Tuning a minibinder against macrocin-O-methyltransferase

The target is macrocin-O-methyltransferase (TylF) from Pseudomonas, and the sequence used here may cover just one domain. The site is a mostly helical surface with charged side chains around some hydrophobic ones.

Target sequence: MRRDELDPLPYAEGYPSLLSVTGRVDIHSLAAKFLSDSRTQGAYLEFGVGKGRSAVSALRAYRRENVCDRYILCDSFEGLPELTGVDVGSRQFQRGDYAFDQPAVEAFLERYGVADAAPVSFVKGWFGPDTADEVTRALGDSPVAVIHVDVDLYESCNWVLQAVTRHVRPGVVMLFDDWNCFNASNRFGERRATAEWLNANPGFELNELSSYGWHGRAFVFDCL

The starting binder has 64 residues and meets the site with two helices: GMTPKEREEERVLGQILYLEERLDNAQAALKAAGGKDPAIKRRIRRLERMIARKVAEFDEVRAR

Predicted complex (target, then binder):
């Protein structure tokens, strides 16, 4: 067998969920069951959409548990931003990585989503000073139930955490898809941005719900 | 919980997403190789055919 050829299809047996086929915990299904049991309802926010693979999983899982009343998908739709600050010199990432335009993502969601899912809206733009107001505008009167952070880079994560600070409340699930990027070092990426965010907001707590895949960590937000 | 139909949709969709990730990696490898590696091109075509078959299977399951 050539080195770059792998068994292309995992067996269906022993892999009952969408993400178990990829060797990942089905984190959206887990979060959805948690929110259903805790009776937490609200919007799903995703920062970093890529092709929409996670968004499809989210739409299907949170619809199944009836815990999300809208889906707000936030991305530049132009790939990763120019690397700055802590992120300069990253060997894993560069500007333009993961570039999928919004119409392509919309087609992907239409193809694989669910017909009666709650409204999906897009917030297009690089994460920065305006992100907080754009998110608040997209939410309208809806509270938040799930925040999915999939932005790879420290600077992006910092803007995302600032943007959601006014919307977090006890019981919100926060998913950090790139928690273990940068060799799981606390000095970089989402780990660093989150540590700084918690330090800047005394009383905020993140209680671990689950790890997922090699890369991600899910928390439940709490505050005093 | 999921119905039997929803479980089947989830399984087939998972296979599509897996193959699409493999295709993305192969396309990146082709770009890194200057766009002309015949072995990588053959792998891309194979993955595209496999995805097309699984998409047809997904459509069939959804139509039930």
């Amino acid at each position: 067998m050539r080195r770059d050829e792998l068994d292309p299809l995992p067996y269906a047996e022993g892999y009952p969920s969408l993400l178990s086929v990829t060797g990942r915990v089905d984190i959206h299904s887990l979060a959805a069951k948690f929110l259903s049991d805790s009776r937490t309802q609200g919007a799903y926010l995703e920062f970093g959409v890529g092709k929409g693979r996670s968004a499809v999983s989210a739409l299907r899982a949170y619809r199944r548990e009836n815990v999300c009343d809208r889906y707000i998908l936030c991305d530049s739709f132009e790939g990763l931003p120019e690397l700055t600050g802590v992120d300069v010199g990253s060997r894993q990432f560069q500007r333009g990585d993961y570039a999928f335009d919004q119409p392509a993502v919309e087609a992907f969601l239409e193809r694989y989503g669910v017909a009666d899912a709650a409204p999906v809206s897009f917030v297009k733009g690089w994460f920065g000073p305006d992100t907080a107001d754009e998110v608040t505008r997209a939410l309208g009167d809806s509270p938040v139930a799930v925040i999915h952070v999939d932005v790879d880079l420290y600077e992006s994560c910092n803007w995302v955490l600032q943007a959601v600070t006014r919307h977090v409340r006890p019981g919100v699930v926060m998913l950090f898809d790139d928690w273990n990027c940068f060799n799981a070092s606390n000095r970089f990426g989402e780990r660093r941005a989150t540590a700084e965010w918690l330090n800047a907001n005394p009383g905020f707590e993140l209680n671990e719900l689950s790890s997922y895949g090699w890369h991600g960590r899910a928390f439940v937000f709490d505050c005093l | 919980g999921m119905t039997p139909k929803e479980r089947e949709e989830e399984r087939v969709l998972g296979q599509i997403l897996y193959l699409e990730e493999r295709l993305d990696n192969a396309q990146a490898a082709l770009k890194a190789a200057g766009g002309k590696d015949p072995a990588i091109k053959r792998r891309i075509r194979r993955l595209e055919r496999m995805i097309a078959r699984k998409v047809a299977e997904f459509d069939e399951v959804r139509a039930r």

All structures and binding effects here come from computation, not measurement. Each trial mutates the reference, meaning the best design so far. Mutated residues always belong to the binder, and the partners they contact belong to the target.

Trial 1 changes Glu10 to Asp in the first helix, where the glutamate forms salt bridges with target Arg60 and Arg64. The mutation is expected to enhance affinity, and this design becomes the reference. Asp10 pairs with the same arginines, so the contacts alone don't explain the gain. Possibly the shorter acid gives up less flexibility on binding.

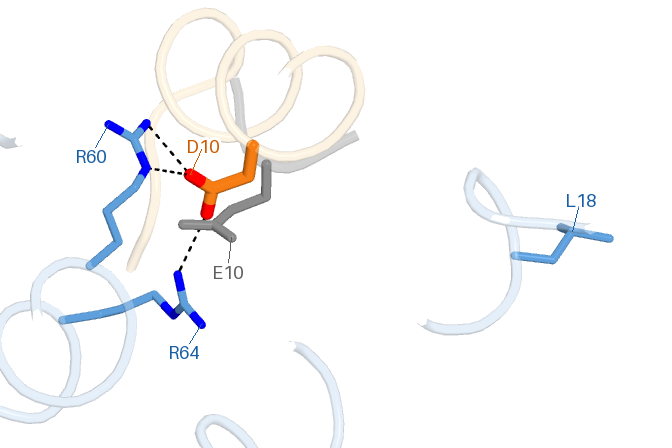
Glu10 to Asp near target Leu18, Arg60 and Arg64, with the old side chain gray, the new one orange and target residues blue. Here and below, any dashes link polar atoms that lie close in one sampled model; some don't hold up in repeat predictions, and the text doesn't count them.

Trial 2 combines Glu6 to Leu, Tyr18 to Phe and Arg46 to His. Glu6 pairs with target Arg63, Tyr18 rests on target Gly14 and Val21, and Arg46 pairs with target Glu5. Together they are expected to reduce affinity, so the reference stays. The binder shifts, with Phe18 against target Leu9, Leu6 only grazing Arg60 and Arg63, and His46 touching Glu5 without a salt bridge. The lost charge pairs may outweigh new ones formed elsewhere.

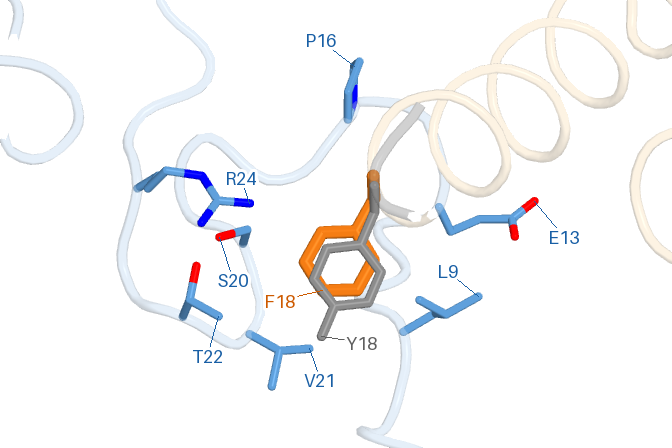
Tyr18 to Phe, with target Leu9, Glu13, Pro16 and Val21.

Trial 3 makes Gly14 to Arg, Asp24 to Asn and Lys31 to Glu. Binder Gly14 grazes target Val21, while Asp24 and Lys31 form salt bridges with target Arg53 and Asp97, respectively. Affinity is expected to fall, and the mutations are dropped. In a shifted pose, Arg14 reaches target Val25, but Asn24 hardly meets Arg53 and Glu31 has no lasting partner. Neutralizing one paired charge and reversing another is a plausible cost.

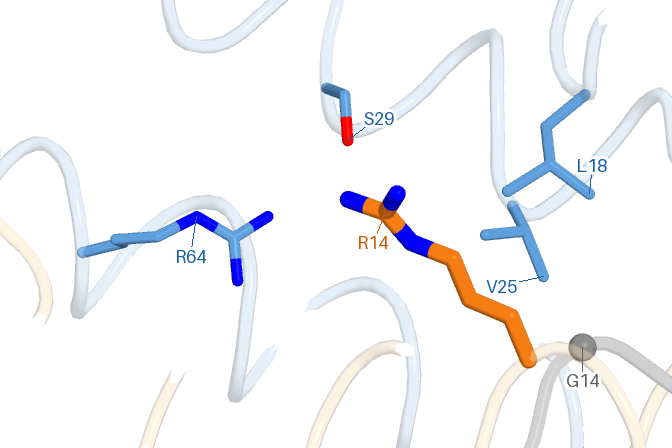
Gly14 to Arg, with target Leu18, Val25, Ser29 and Arg64.

Trial 4 tries Leu13 to Glu, Gly14 to Ile and Asp59 to Tyr. Leu13 lies against target Val56, Arg60 and Tyr112, Gly14 is just within reach of target Val21, and second-helix Asp59 pairs with target Arg111. This set is expected to reduce affinity sharply and is discarded. No reliable bound arrangement emerges. Putting a charge in a largely hydrophobic spot is one suspect, though added bulk at 14 or the lost acid at 59 could also matter.

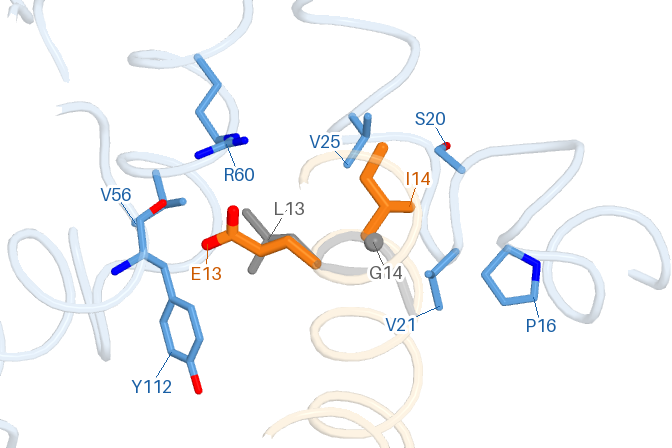
Leu13 to Glu and Gly14 to Ile, overlaid on the reference pose, with target Val21, Val56, Arg60 and Tyr112.

Trial 5 changes only Arg43 to Asn, at a second-helix position that brushes target Asp4. Affinity is expected to stay about the same, and the reference is kept. The pose moves and Asn43 makes no steady contact, which suggests the arginine contributes little in this design.

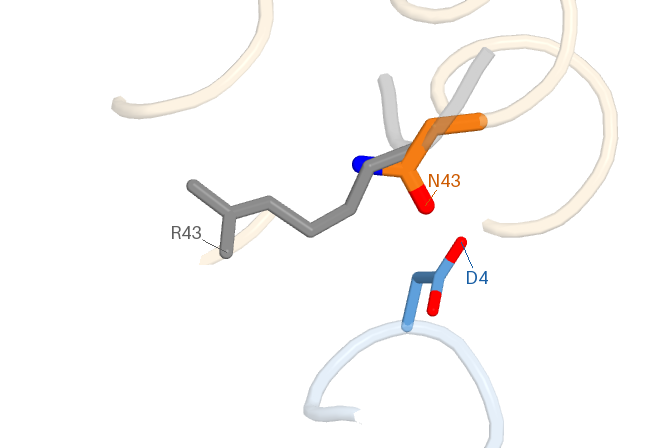
Arg43 to Asn, with target Asp4.

Trial 6 pairs Tyr18 to Ser with Val55 to Tyr. Tyr18 covers target Gly14 and Val21, while Val55, in the second helix, only skims target Arg111 and Tyr112. The pair is expected to reduce affinity and is not kept. The binder repositions and Tyr55 settles against Tyr112, but Ser18 loses touch with the target. The new packing may not make up for the ring removed at 18.

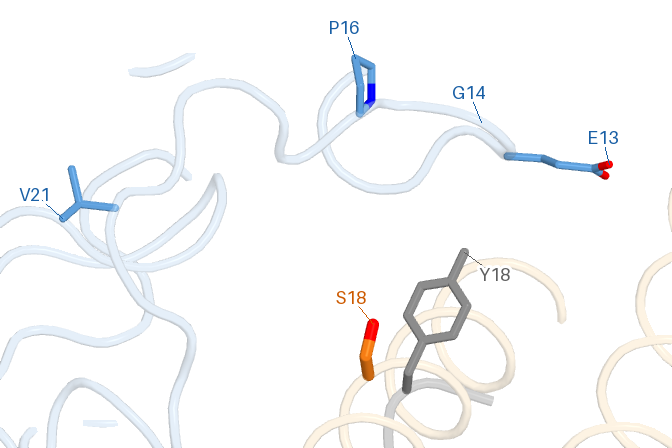
Tyr18 to Ser, with target Glu13, Gly14, Pro16 and Val21.

Trial 7 makes Arg43 to Lys, Asp59 to Glu and Arg62 to Phe. Arg43 brushes target Asp4, and Asp59 pairs with target Arg111. Arg62 hydrogen bonds to the backbone of target Arg111 and Gly113, while sitting near the like charge of Arg60. Lower affinity is expected, so the reference holds. Lys43 and Glu59 find no stable partners, Phe62 just grazes Arg60, and binder Leu13 slips off Arg60 as the pose shifts. Despite new salt bridges from the first helix, loosening the second helix probably costs more.

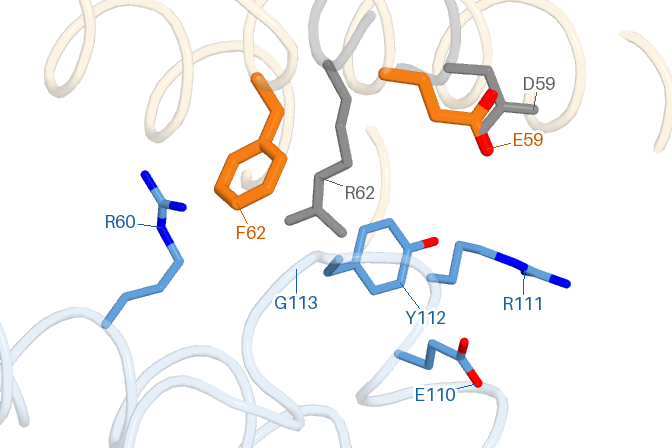
Arg62 to Phe and Asp59 to Glu, with target Arg60, Arg111, Tyr112 and Gly113.

Trial 8 brings together Leu17 to Asn, Arg43 to Asn and Phe58 to Tyr. Leu17 leans on target Arg53, Arg43 lightly touches target Asp4, and Phe58 sits against target Tyr112. They are expected to reduce affinity greatly, and none is retained. The complex cannot be modelled with confidence. Since Asn43 is tolerated alone, the likelier cause is the added polarity at 17, 58 or both.

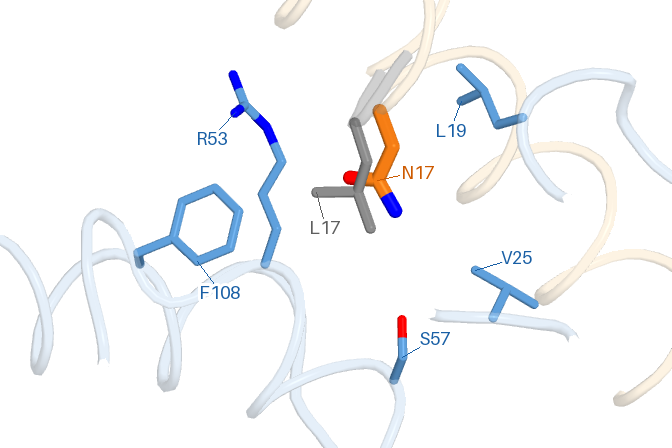
Leu17 to Asn, with target Val25, Arg53, Ser57 and Phe108.

Trial 9 changes Leu13 to Asn, at the position nestled among target Val56, Arg60 and Tyr112. A large loss of affinity is expected, and Leu13 stays. No dependable pose is found, and here a single mutation is responsible. Asparagine is close to leucine in size, so the inference is that this spot needs a nonpolar surface, which also fits the glutamate in trial 4.

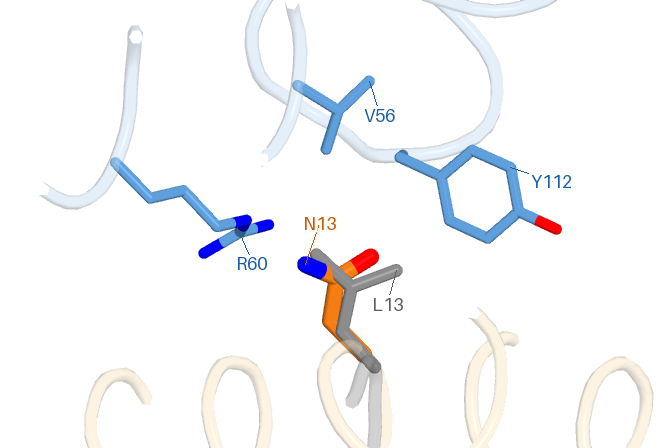
Leu13 to Asn, with target Val56, Arg60 and Tyr112.

Trial 10 tests Glu9 to Phe and Glu21 to Tyr. These first-helix acids pair with target Arg60 and Arg24, respectively. Affinity is expected to drop steeply, leaving the reference in place. The binder has no convincing placement. Rings can lie against arginine but cannot balance its charge, which may be the trouble at either position.

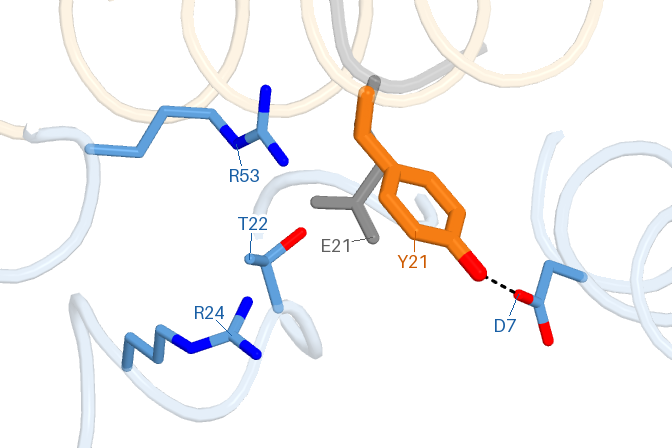
Glu21 to Tyr, with target Asp7, Thr22, Arg24 and Arg53.

Trial 11 combines Glu9 to Lys, Leu17 to Pro and Tyr18 to Leu. Glu9 pairs with target Arg60, Leu17 touches target Arg53, and Tyr18 lies over target Gly14 and Val21. The combination is expected to reduce affinity severely and is set aside. Its bound pose is too uncertain to read. Lysine could repel Arg60, and a mid-helix proline removes a backbone hydrogen bond and tends to kink the helix.

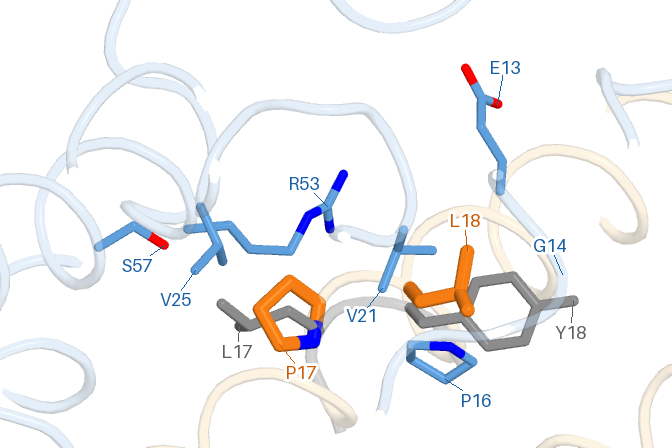
Tyr18 to Leu and Leu17 to Pro, overlaid on the reference pose, with target Gly14, Val21, Val25 and Arg53.

Trial 12 makes Glu20 to Leu and Val55 to Asp. Glu20 forms a salt bridge with target Lys51, and Val55 skims target Arg111 and Tyr112. The pair is expected to enhance affinity, and both mutations enter the reference. In the adjusted pose, Leu20 packs against target Arg53 and Phe108, while binder Asp24 takes over the pairing with Lys51. Asp55 forms a salt bridge with Arg111 and both touches and hydrogen bonds to Tyr112. Each new side chain seems to suit its surroundings, though their shares cannot be separated.

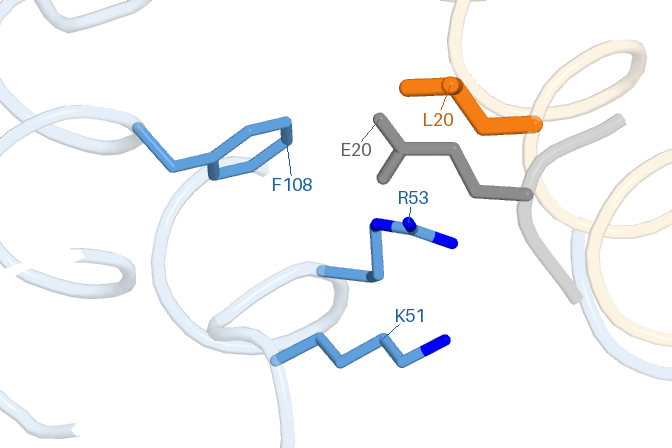
Glu20 to Leu, with target Lys51, Arg53 and Phe108.

Trial 13 tries Glu21 to Lys and Arg62 to Ile. In the updated reference, Glu21 rests on target Ser17, and Arg62 hydrogen bonds to the backbone of target Gly113. These mutations are expected to reduce affinity and go no further. The pose shifts, Lys21 barely reaches target Arg53, and Ile62 holds no contact. A positive charge near Arg53 and a lost hydrogen bond are both plausible causes.

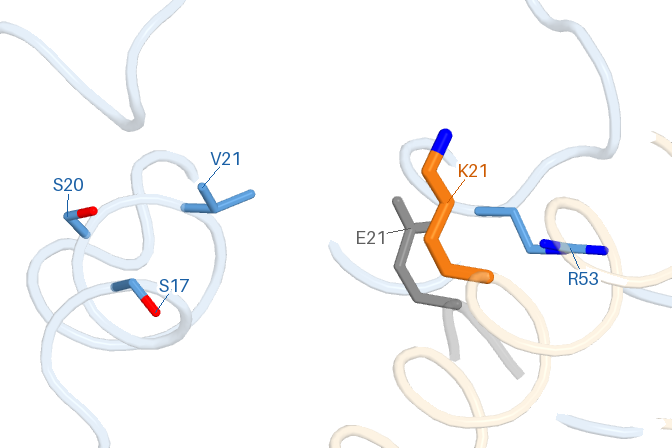
Glu21 to Lys, with target Ser17, Ser20, Val21 and Arg53.

Trial 14 makes Leu17 to Glu, Glu21 to Leu and Asp55 to Glu. Leu17 contacts target Arg53, Val56 and Phe108, Glu21 touches target Ser17, and Asp55 engages target Arg111 and Tyr112. Affinity is expected to decline, so the reference is unchanged. Glu55 keeps the same partners, and Leu21 only grazes target Thr22. As the binder shifts, Glu17 leaves Arg53 and Phe108 to hydrogen bond with target Ser57 and pair with Arg60. These polar contacts may not repay the cost of stripping water from an acid where a leucine packed.

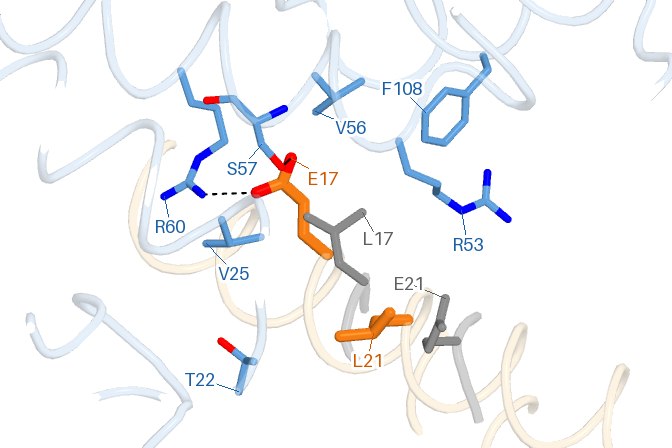
Leu17 to Glu and Glu21 to Leu, with target Thr22, Arg53, Ser57, Arg60 and Phe108.

Trial 15 combines Glu6 to Asp, Leu13 to Tyr and Gly14 to Ala. Leu13 sits on target Arg60 and Tyr112, while the other two have no steady partners at this stage. The set is expected to enhance affinity and becomes the reference. With the pose shifted, Tyr13 spreads across target Val56, Ser57, Arg60, Phe108 and Tyr112 and hydrogen bonds to the Arg53 backbone. Its ring plausibly supplies the nonpolar surface that Asn and Glu lack. Asp6 gains a salt bridge with target Arg64, and Ala14, still out of contact, may steady the helix, so the credit stays with the group.

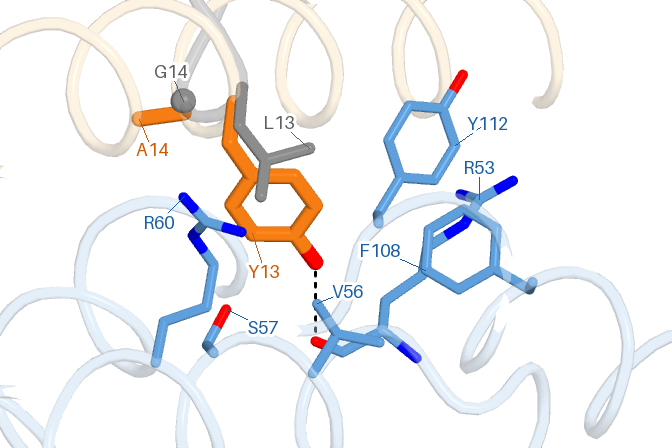
Leu13 to Tyr and Gly14 to Ala, with target Arg53, Val56, Arg60, Phe108 and Tyr112.

Trial 16 tests Asp24 to Tyr, Asp55 to Trp and Phe58 to Val. Asp24 pairs with target Lys51 and Arg53, Asp55 engages target Arg111 and Tyr112, and Phe58 also lies against Tyr112. A major reduction in affinity is expected, and the variant is dropped. It yields no trustworthy pose. Bulky rings replace paired acids while the side chain at 58 shrinks, so both helices probably lose support.

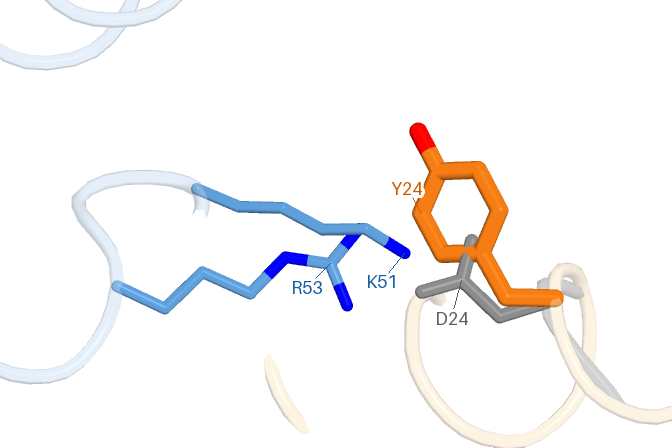
Asp24 to Tyr, overlaid on the reference pose, with target Lys51 and Arg53.

Trial 17 makes Tyr18 to Trp, Glu21 to His and Phe58 to Asn. Tyr18 now touches target Leu18, and Phe58 touches target Tyr112. Glu21 contacts target Ser17, Leu18 and Val21 and pairs with Arg53. The changes are expected to reduce affinity, and the reference stands. Trp18 adds contact with target Leu9, but His21 keeps only Ser17, and Asn58 trades Tyr112 for a hydrogen bond to target Arg60. Binder Glu9 and Asp10 also lose their salt bridges to Arg60, so the cost may extend beyond the mutated positions.

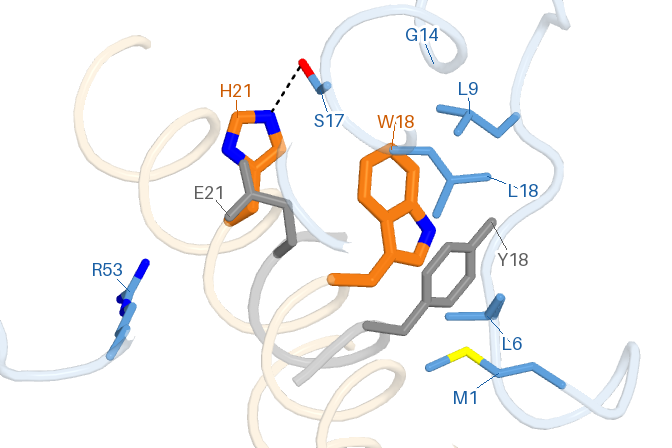
Tyr18 to Trp and Glu21 to His, with target Leu9, Ser17, Leu18 and Arg53.

Trial 18 tries Arg11 to Gln, Leu17 to Phe and Arg62 to Lys. Arg11 has no steady partner, and Leu17 contacts target Val21 and Arg53. Arg62 hydrogen bonds to the backbone of target Arg111 and Gly113, near the positive charges of Arg60 and Arg111. These are expected to enhance affinity, and all are carried forward. Phe17 keeps the leucine's partners and adds target Val25 and Ser54, while Gln11 stays out of contact and Lys62 only brushes Arg111 and Gly113. Broader packing and less repulsion may both help, and the backbone hydrogen bonds from 62 appear dispensable here.

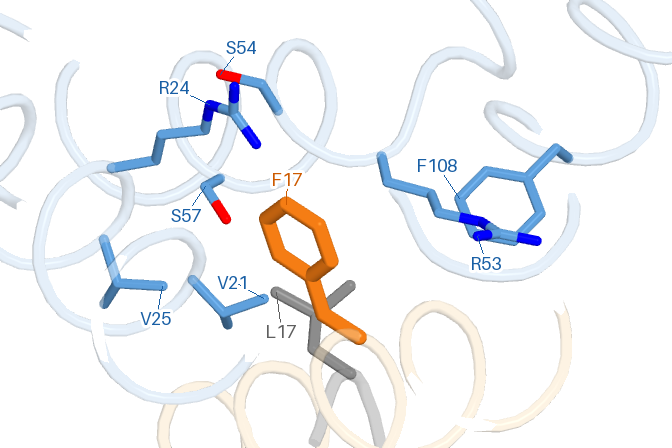
Leu17 to Phe, with target Val21, Val25, Arg53 and Ser54.

That design is the best overall, with a confidently modelled interface and far better predicted binding than the start. It carries Asp6, Asp10, Gln11, Tyr13, Ala14, Phe17, Leu20, Asp55 and Lys62.

Final sequence: GMTPKDREEDQVYAQIFYLLERLDNAQAALKAAGGKDPAIKRRIRRLERMIARKDAEFDEVKAR

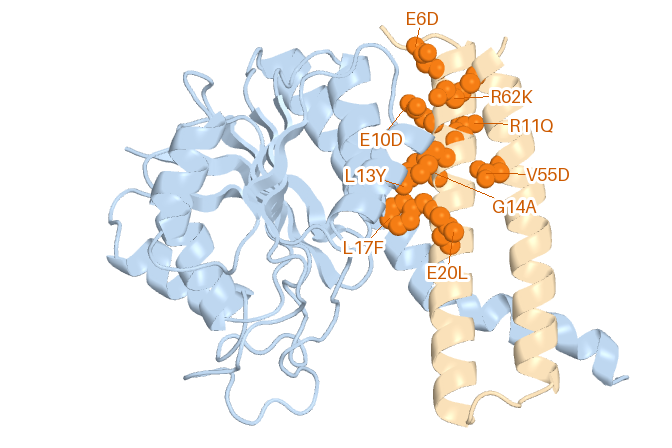
The final complex, with the target pale blue, the binder pale orange and side chains that differ from the start as orange spheres.

For this target, the predictions favor a hydrophobic and aromatic stripe along the binder's first helix. Tyr13 lies among target Val56, Arg60, Phe108 and Tyr112, Phe17 covers target Val21, Val25 and Arg53, and Leu20 meets Arg53 and Phe108. Binder Ile16 and Phe58 add packing on target Tyr112, Tyr18 rests on target Leu18 and Val21, and a small Ala14 fits against target Val25.

Around that core, they favor acids facing the target's positive charges: binder positions 6, 9 and 10 for Arg60 and Arg64, 21 and 24 for Arg53 and Lys51, and 55 and 59 for Arg111. At position 10, aspartate is preferred to glutamate.

The predictions argue against Asn or Glu at binder positions 13 and 17, proline within the helix, large side chains at 14, replacing the rings at 18 and 58, and neutralizing or reversing the acids in the final design. The clearest evidence is at positions 10 and 13, which were mutated alone, while the other preferences are inferred from contacts and grouped mutations.